# A helical minibinder against an Enterobacterales head decoration protein

The site on this Enterobacterales head decoration protein posed a problem of mixed chemistry. Aromatic rings lay among acidic and basic side chains, on a surface pieced together from helices and loops. A binder had to cover the nonpolar parts while compensating any polar group that it cut off from water.

Target sequence: MKTSERYPVTQGDVIVNYASSLFDRTEVTAPSLPADVFCGDILDSKTFALFDSSAADAGKPIINLSNMSADGKPKTLVIVDRHVVITDFALRAKDAASKKAALEALTASGDIRLAINADYFKA

The starting design was a 69-residue minibinder that met this surface with two helices.

Starting sequence: SSLREFLIRAKEKLYEILMALIEIVEEIVEALKKAGEKNEEAEELIEEINYIMVLVIRPMRRIQKILNQ

Computed backbone of the complex, before any changes:
Amino acid sequence: MKTSERYPVTQGDVIVNYASSLFDRTEVTAPSLPADVFCGDILDSKTFALFDSSAADAGKPIINLSNMSADGKPKTLVIVDRHVVITDFALRAKDAASKKAALEALTASGDIRLAINADYFKA
Amino acid sequence: SSLREFLIRAKEKLYEILMALIEIVEEIVEALKKAGEKNEEAEELIEEINYIMVLVIRPMRRIQKILNQ
């Protein structure tokens, strides 16, 4: 799928559960966006491009929840913060390898957890 | 409670579909890794299947909400 297009995903598709609505989301301001971004896009924290684990000097992965057009102006994006359970299926990065790397980094501290293998969805 | 029993079985069938889709994606990702080269069509297929999983999860969650009433 082209990076300028995305299957329509909602914040409810991404965030399955959260400990508190105070901590599950936060805002970050991108000085500019290199392309349109959509809910579920995993972005590079330095460039706000789709996260690419092979890029030199890559920033940290961040999970974007905003649908926002790139128009050269600064943009405030809602992103996933902490103490949440997320669905990895609803997320997109540059490619599958980058997505795997992003999820490993995002879940390393335990502040974000994956709803993998569906025990979560059985309940 | 025939409706409740049906909804439980329907959710179980959706879960089996979800697990099969997860397995398919894992196999494609492993094949891409083994091939060692980029394949844009395979990446698009993975994204398409991932979205199908989202569409399976949505009714599973709706059923669970009904069962919790």
């Amino acid at each position: 799928m082209k990076t300028s297009e995305r299957y329509p995903v909602t914040q409810g598709d991404v965030i399955v559960n959260y400990a508190s609505s105070l901590f599950d989301r936060t805002e970050v301001t991108a000085p500019s966006l290199p392309a349109d971004v959509f809910c579920g896009d995993i972005l590079d924290s330095k460039t706000f491009a789709l996260f690419d684990s092979s890029a030199a000097d890559a920033g940290k992965p961040i999970i974007n929840l905003s649908n926002m057009s790139a128009d050269g102006k600064p943009k405030t994006l809602v992103i996933v913060d902490r103490h949440v359970v997320i669905t990895d299926f609803a997320l997109r990065a540059k490619d599958a390898a980058s997505k795997k790397a992003a999820l490993e980094a995002l879940t390393a501290s335990g502040d974000i957890r994956l709803a993998i293998n569906a025990d979560y969805f059985k309940a | 409670s025939s409706l409740r029993e049906f909804l439980i079985r329907a959710k179980e069938k959706l879960y089996e579909i979800l697990m099969a889709l997860i397995e398919i994606v894992e196999e494609i990702v492993e094949a891409l890794k083994k091939a060692g080269e980029k394949n844009e069509e395979a990446e698009e297929l993975i994204e398409e299947i991932n979205y199908i999983m989202v569409l399976v999860i949505r009714p599973m969650r709706r059923i669970q909400k009904i069962l919790n009433q």

Every structure and binding effect described here was predicted by computer, and none was measured. Each design carried one substitution and was compared with the working design, meaning the best one up to that point.

## The interface around target Phe121 and Gly12

Lys11→Asp, in the binder's first helix, was strongly disfavored by the calculation. The lysine had donated a hydrogen bond to the backbone of target Phe121, and with aspartate the binder could not be placed reliably. A short carboxylate cannot donate that bond, which may have contributed.

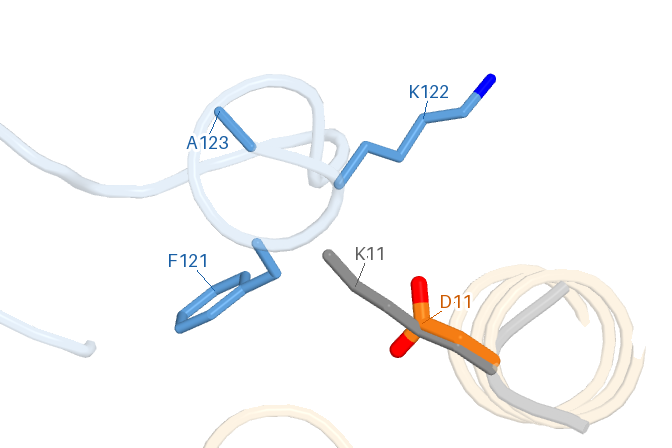
Lys11→Asp laid onto the earlier pose, with the old side chain gray, the new one orange, and target Phe121, Lys122 and Ala123 blue. These views use one predicted model apiece and draw its polar contacts as dashes; the text follows the consensus of the predictions, so the two can differ.

In the second helix, Arg61→Glu was also heavily disfavored. The arginine had hydrogen-bonded to the backbone of target Gly12 and Val16 and rested against Val16. No dependable complex emerged with glutamate, plausibly because backbone carbonyls that welcome a guanidinium group offer nothing to an acid.

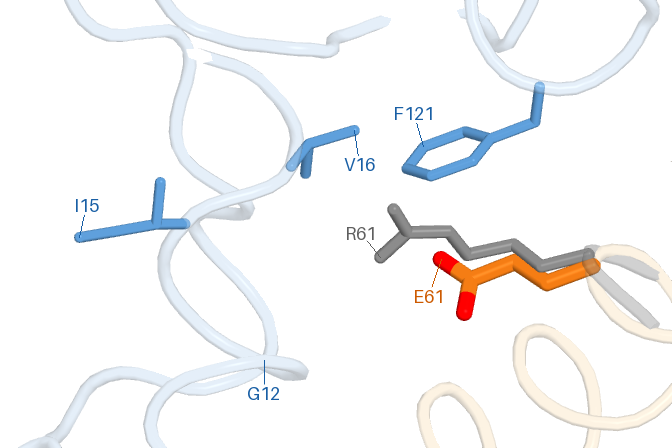
Arg61→Glu laid onto the earlier pose, beside target Gly12, Ile15, Val16 and Phe121.

## The second helix along target Phe89 and its surroundings

The calculation favored Asn50→Glu, which gave the new working design. Glutamate kept the asparagine's contact with target Phe89 and added a salt bridge to target Lys99, so its extra reach and charge seemed to suit a spot between a ring and an amine. Nearby, binder Glu47 gained contact with target Tyr7 and a salt bridge to target Arg92, while binder Arg61 lost its hydrogen bond to target Val16.

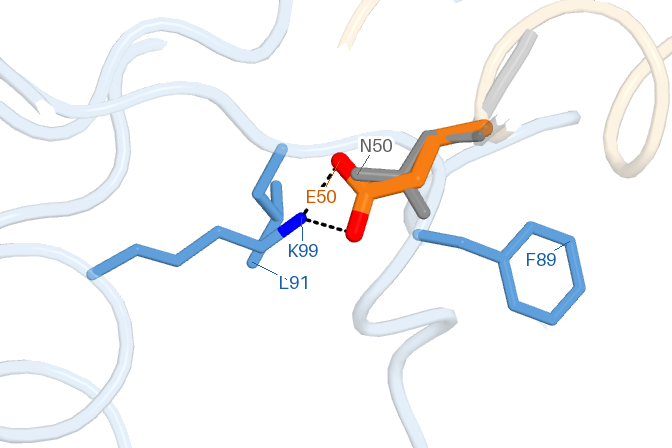
Asn50→Glu with target Phe89, Leu91 and Lys99.

Arg61→Trp was disfavored by a wide margin. The arginine had still been hydrogen-bonded to the backbone of target Gly12, whereas the tryptophan design had no well-defined binding mode. Taken with the glutamate result, this suggested a need for a flexible, positively charged donor.

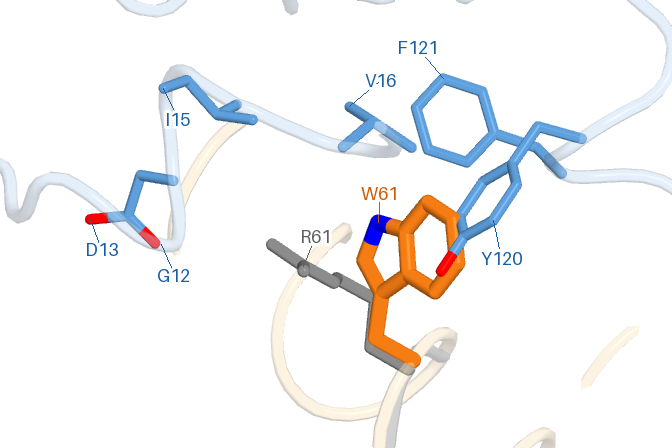
Arg61→Trp superimposed on the earlier pose, among target residues including Gly12, Asp13, Val16 and Tyr120.

Glu50→Leu was sharply disfavored as well. Glutamate had touched target Phe89 and paired with Lys99, and its replacement left the complex unresolved. Leucine could in principle cover the ring, so the likelier fault was that it offered the lysine no polar partner.

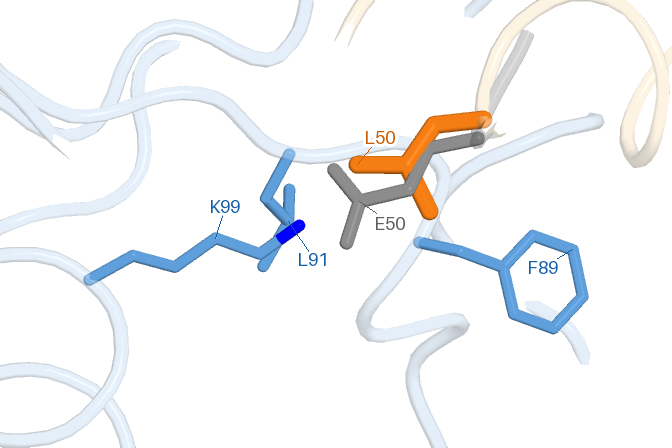
Glu50→Leu laid onto the earlier pose, near target Phe89, Leu91 and Lys99.

Earlier along the second helix, Glu43→Tyr was disfavored. Glutamate had lain against target Asp95, despite their like charges, and hydrogen-bonded to the backbone of target Ala96, while tyrosine merely leaned on Ala96. Binder Tyr15 traded target Phe121 for contact with Ala118 and a hydrogen bond to Asp119, and binder Ile22 left target Ile116. The backbone bond was apparently worth more than relief from repulsion.

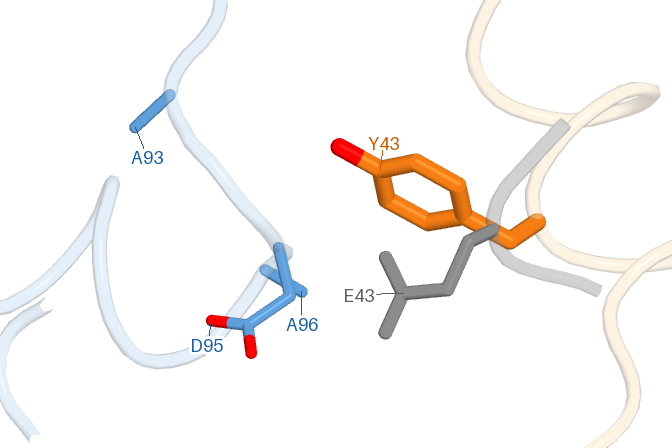
Glu43→Tyr with target Ala93, Asp95 and Ala96.

The calculation was essentially indifferent to Met53→His, so methionine stayed. Both side chains lay against target Phe89, and binder Arg61 picked up packing and a backbone hydrogen bond at target Val16. This edge of the aromatic contact seemed to accept an imidazole as readily as a thioether.

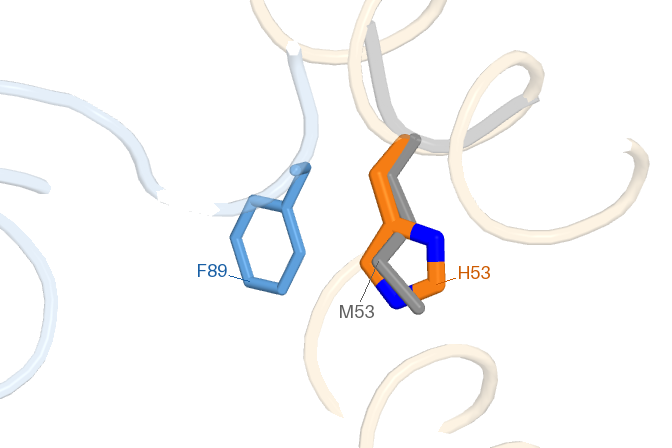
Met53→His beside target Phe89.

## The first helix and the margins of the interface

Lys33→Glu was favored by the calculation and joined Glu50 in the working design. The binder's lysine had stood close to target Lys100, and glutamate turned that encounter into a salt bridge. The gain could have come from removing the repulsion, adding the attraction, or both, and this design alone could not separate them.

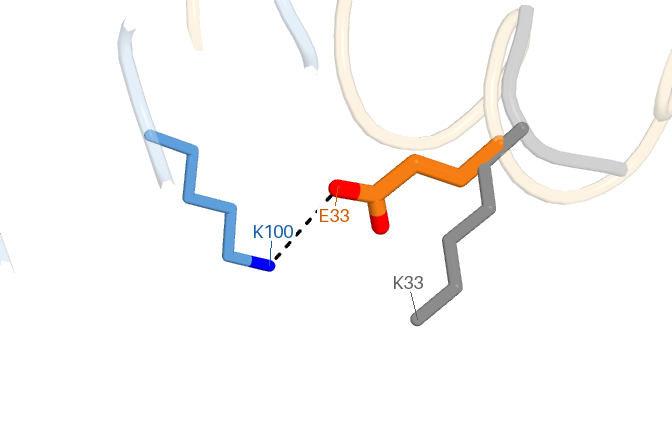
Lys33→Glu beside target Lys100.

Tried again on this background, Lys11→Asp remained strongly disfavored. Here the lysine had only grazed target Phe121, Lys122 and Ala123, yet aspartate again left the binder without a trustworthy placement. Such faint contacts did not explain so large a penalty, although an acid might have been repelled by the target's nearby C-terminal carboxylate.

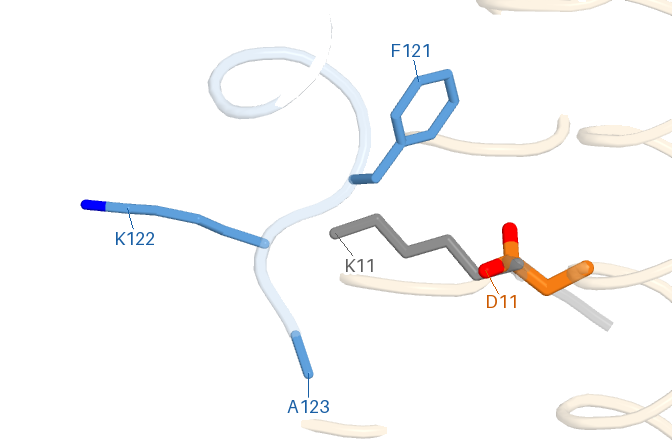
Lys11→Asp with target Phe121, Lys122 and Ala123.

Ser2→Thr, at the start of the first helix, was neither favored nor disfavored, and serine was retained. Neither residue made lasting contact with the target, so the added methyl group presumably had nothing to act on.

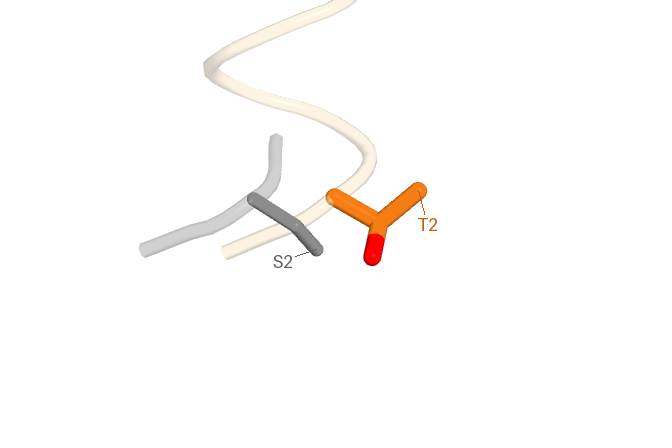
Ser2→Thr, with no target residue close enough to be drawn.

Early in the second helix, Glu40→Val made no appreciable difference and was not kept. Neither glutamate nor valine engaged the target steadily, which probably explained why so different a side chain was tolerated. Binder Val54 gained a contact with target Val9, without evident benefit.

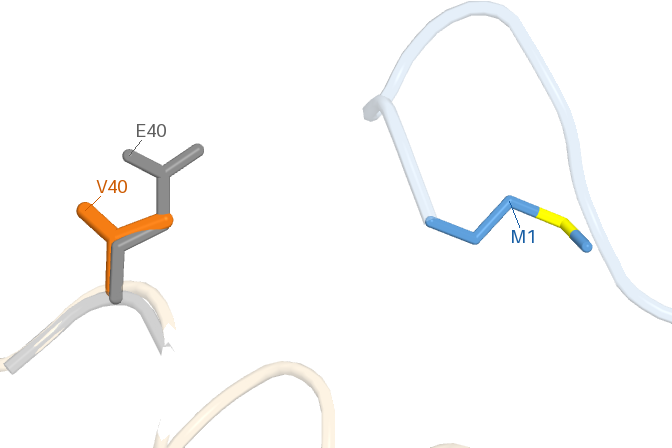
Glu40→Val with target Met1.

## Polar contacts across the site

Glu47→Asp came out about level with the working design, which kept its glutamate. The shorter acid lost the salt bridge to target Arg92 and only brushed target Tyr7, against which glutamate had packed. Meanwhile, binder Lys11 gained a hydrogen bond to the backbone of target Ala123, and binder Val54 reached target Val9. Either these compensated or the bridge contributed little.

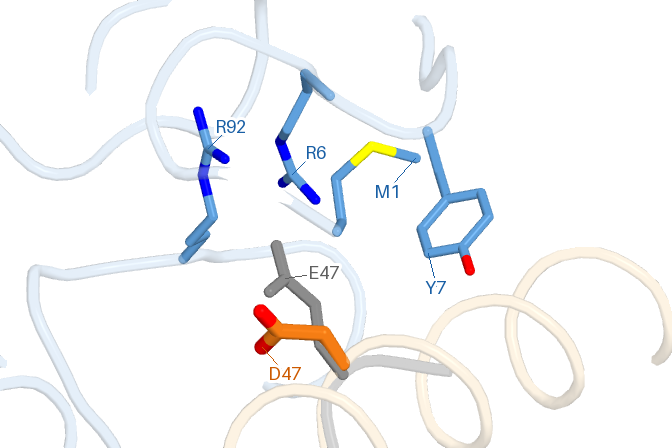
Glu47→Asp among target Met1, Arg6, Tyr7 and Arg92.

The calculation strongly disfavored Arg58→Leu. From the second helix, this arginine had both hydrogen-bonded to the backbone of target Pro8 and formed a salt bridge with target Asp13. Leucine can do neither, and no convincing complex was obtained, suggesting that the arginine anchored the binder to the target's N-terminal segment.

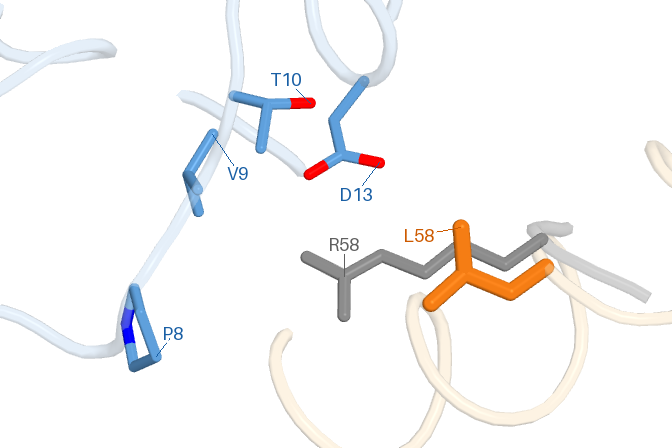
Arg58→Leu laid onto the earlier pose, by target Pro8, Val9, Thr10 and Asp13.

Glu33→Ala was roughly neutral, and glutamate stayed in place. Alanine gave up the salt bridge to target Lys100 and found no steady partner of its own. The earlier gain at this position had therefore probably come mostly from removing the binder's lysine.

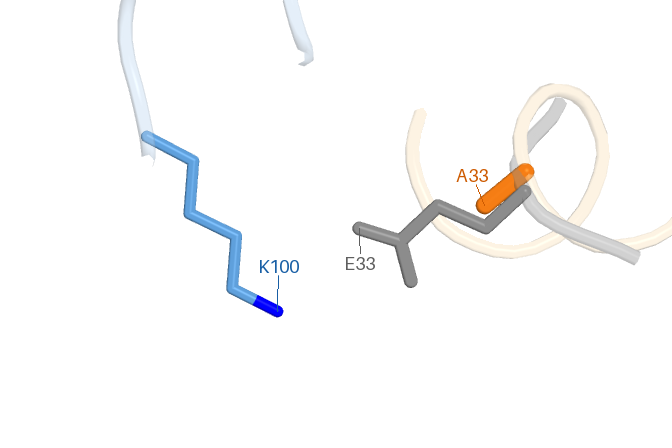
Glu33→Ala beside target Lys100.

Glu43→Leu was heavily disfavored by the calculation. Leucine kept neither the contact with target Asp95 nor the hydrogen bond to the Ala96 backbone. The disturbance extended to the first helix, where binder Leu18, Ile22 and Glu33 parted from target Phe89, Ile116 and Lys100, respectively. New contacts from binder Tyr15 to target Ala118 and from binder Gln64 to target Ala123 did not make up for this. Glu43 may have helped to seat the whole binder.

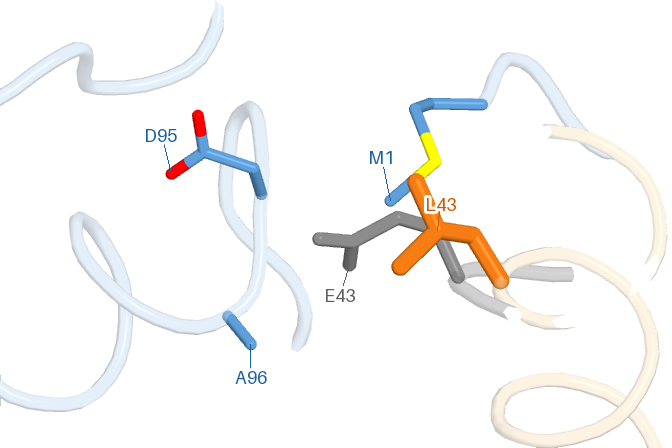
Glu43→Leu with target Met1, Asp95 and Ala96.

## The second helix opposite target Ala90, Ala96 and Phe121

With Val54→Tyr, the design was strongly disfavored. Valine had nestled among target Asp13, Phe89 and Ala90, and with tyrosine the binder's position became uncertain. The simplest reading was steric, since a space that fitted a small branched side chain was unlikely to hold a phenol ring.

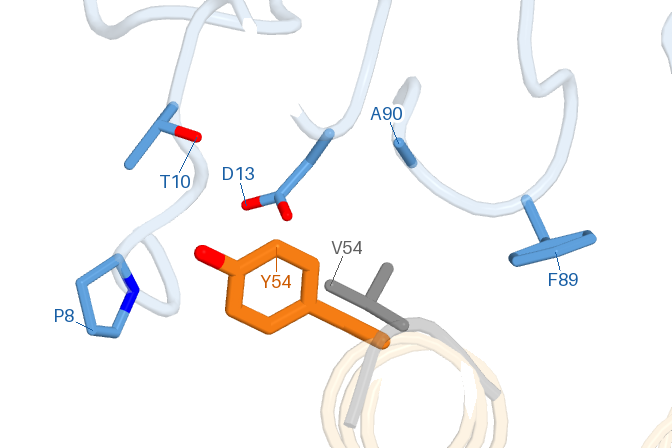
Val54→Tyr superimposed on the earlier pose, among target Pro8, Thr10, Asp13, Phe89 and Ala90.

Glu43→His was likewise disfavored by a large margin. Histidine only skimmed target Ala96, losing glutamate's backbone hydrogen bond there and its contact with Asp95. Binder Tyr15 gained target Ala118, but binder Leu18 again left target Phe89 and binder Glu33 lost its bridge to target Lys100. Tyrosine, leucine and histidine had all forfeited the same hydrogen bond, which pointed to a carboxylate accepting from a backbone amide as the important feature.

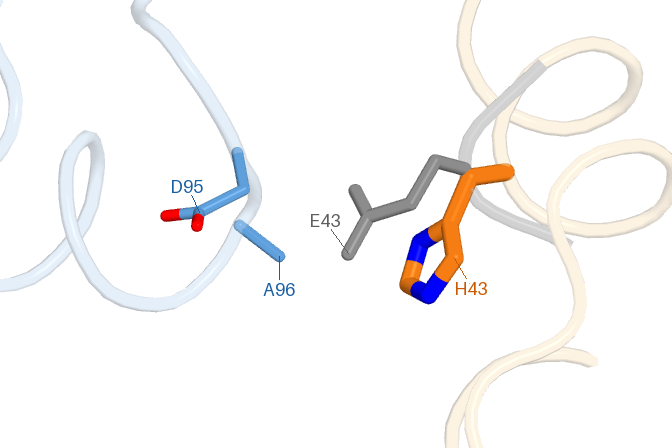
Glu43→His beside target Asp95 and Ala96.

Ile57→Ala was favored by the calculation and was carried forward. Isoleucine had touched target Phe89 and Phe121, whereas alanine kept only Phe89. Binder Tyr15, Ile22 and Met60 also lost contact with target Lys122, Ile116 and Phe121, respectively, but binder Arg61 gained a salt bridge to target Asp13. The smaller residue, which also suits a helix well, may have let the binder settle into a better position for that pairing.

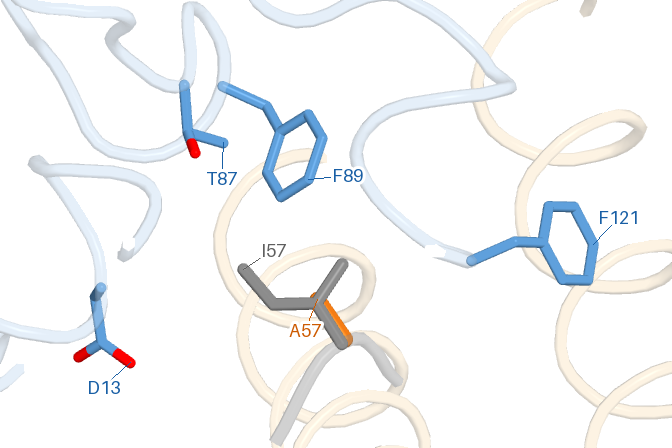
Ile57→Ala with target Asp13, Thr87, Phe89 and Phe121.

## The interface as a whole

The best design overall combined Asn50→Glu, Lys33→Glu and Ile57→Ala. The calculation strongly favored it over the start and predicted its interface with confidence.

Final sequence: SSLREFLIRAKEKLYEILMALIEIVEEIVEALEKAGEKNEEAEELIEEIEYIMVLVARPMRRIQKILNQ

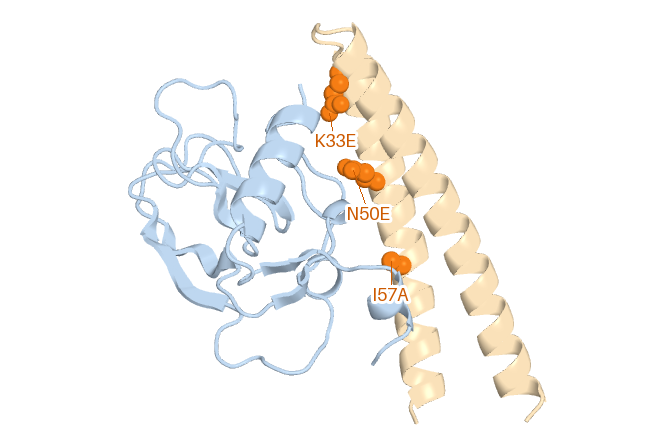
The whole final complex, with the target pale blue, the binder pale orange, and the side chains that differ from the start as orange spheres.

The predictions favored a binder that covered target Phe89 without crowding it. Binder Leu18, Glu50, Met53, Val54 and Ala57 surrounded that ring. Compact side chains were preferred at positions 54 and 57, while position 53 also accepted histidine. On the flanks, binder Tyr51 lay along target Tyr7, Pro8 and Val9, and binder Tyr15 met target Asn117 and Phe121, although neither tyrosine, nor Leu18, was varied.

Around this center, the predictions favored charged side chains that could reach the target's backbone or an opposite charge. That meant binder arginines at 58 and 61 facing target Asp13, lysine at 11 by the target's C-terminal backbone, glutamate at 43 for the backbone of target Ala96, and glutamate at 50 for target Lys99. Binder positions 2, 40 and 47 tolerated the substitutions tried, and position 33 took either glutamate or alanine. The choices to avoid, by these predictions, were a positive charge opposite target Lys100, an acid at 11, a bulky ring at 54, leucine at 50, and the loss of Glu43, Arg58 or Arg61.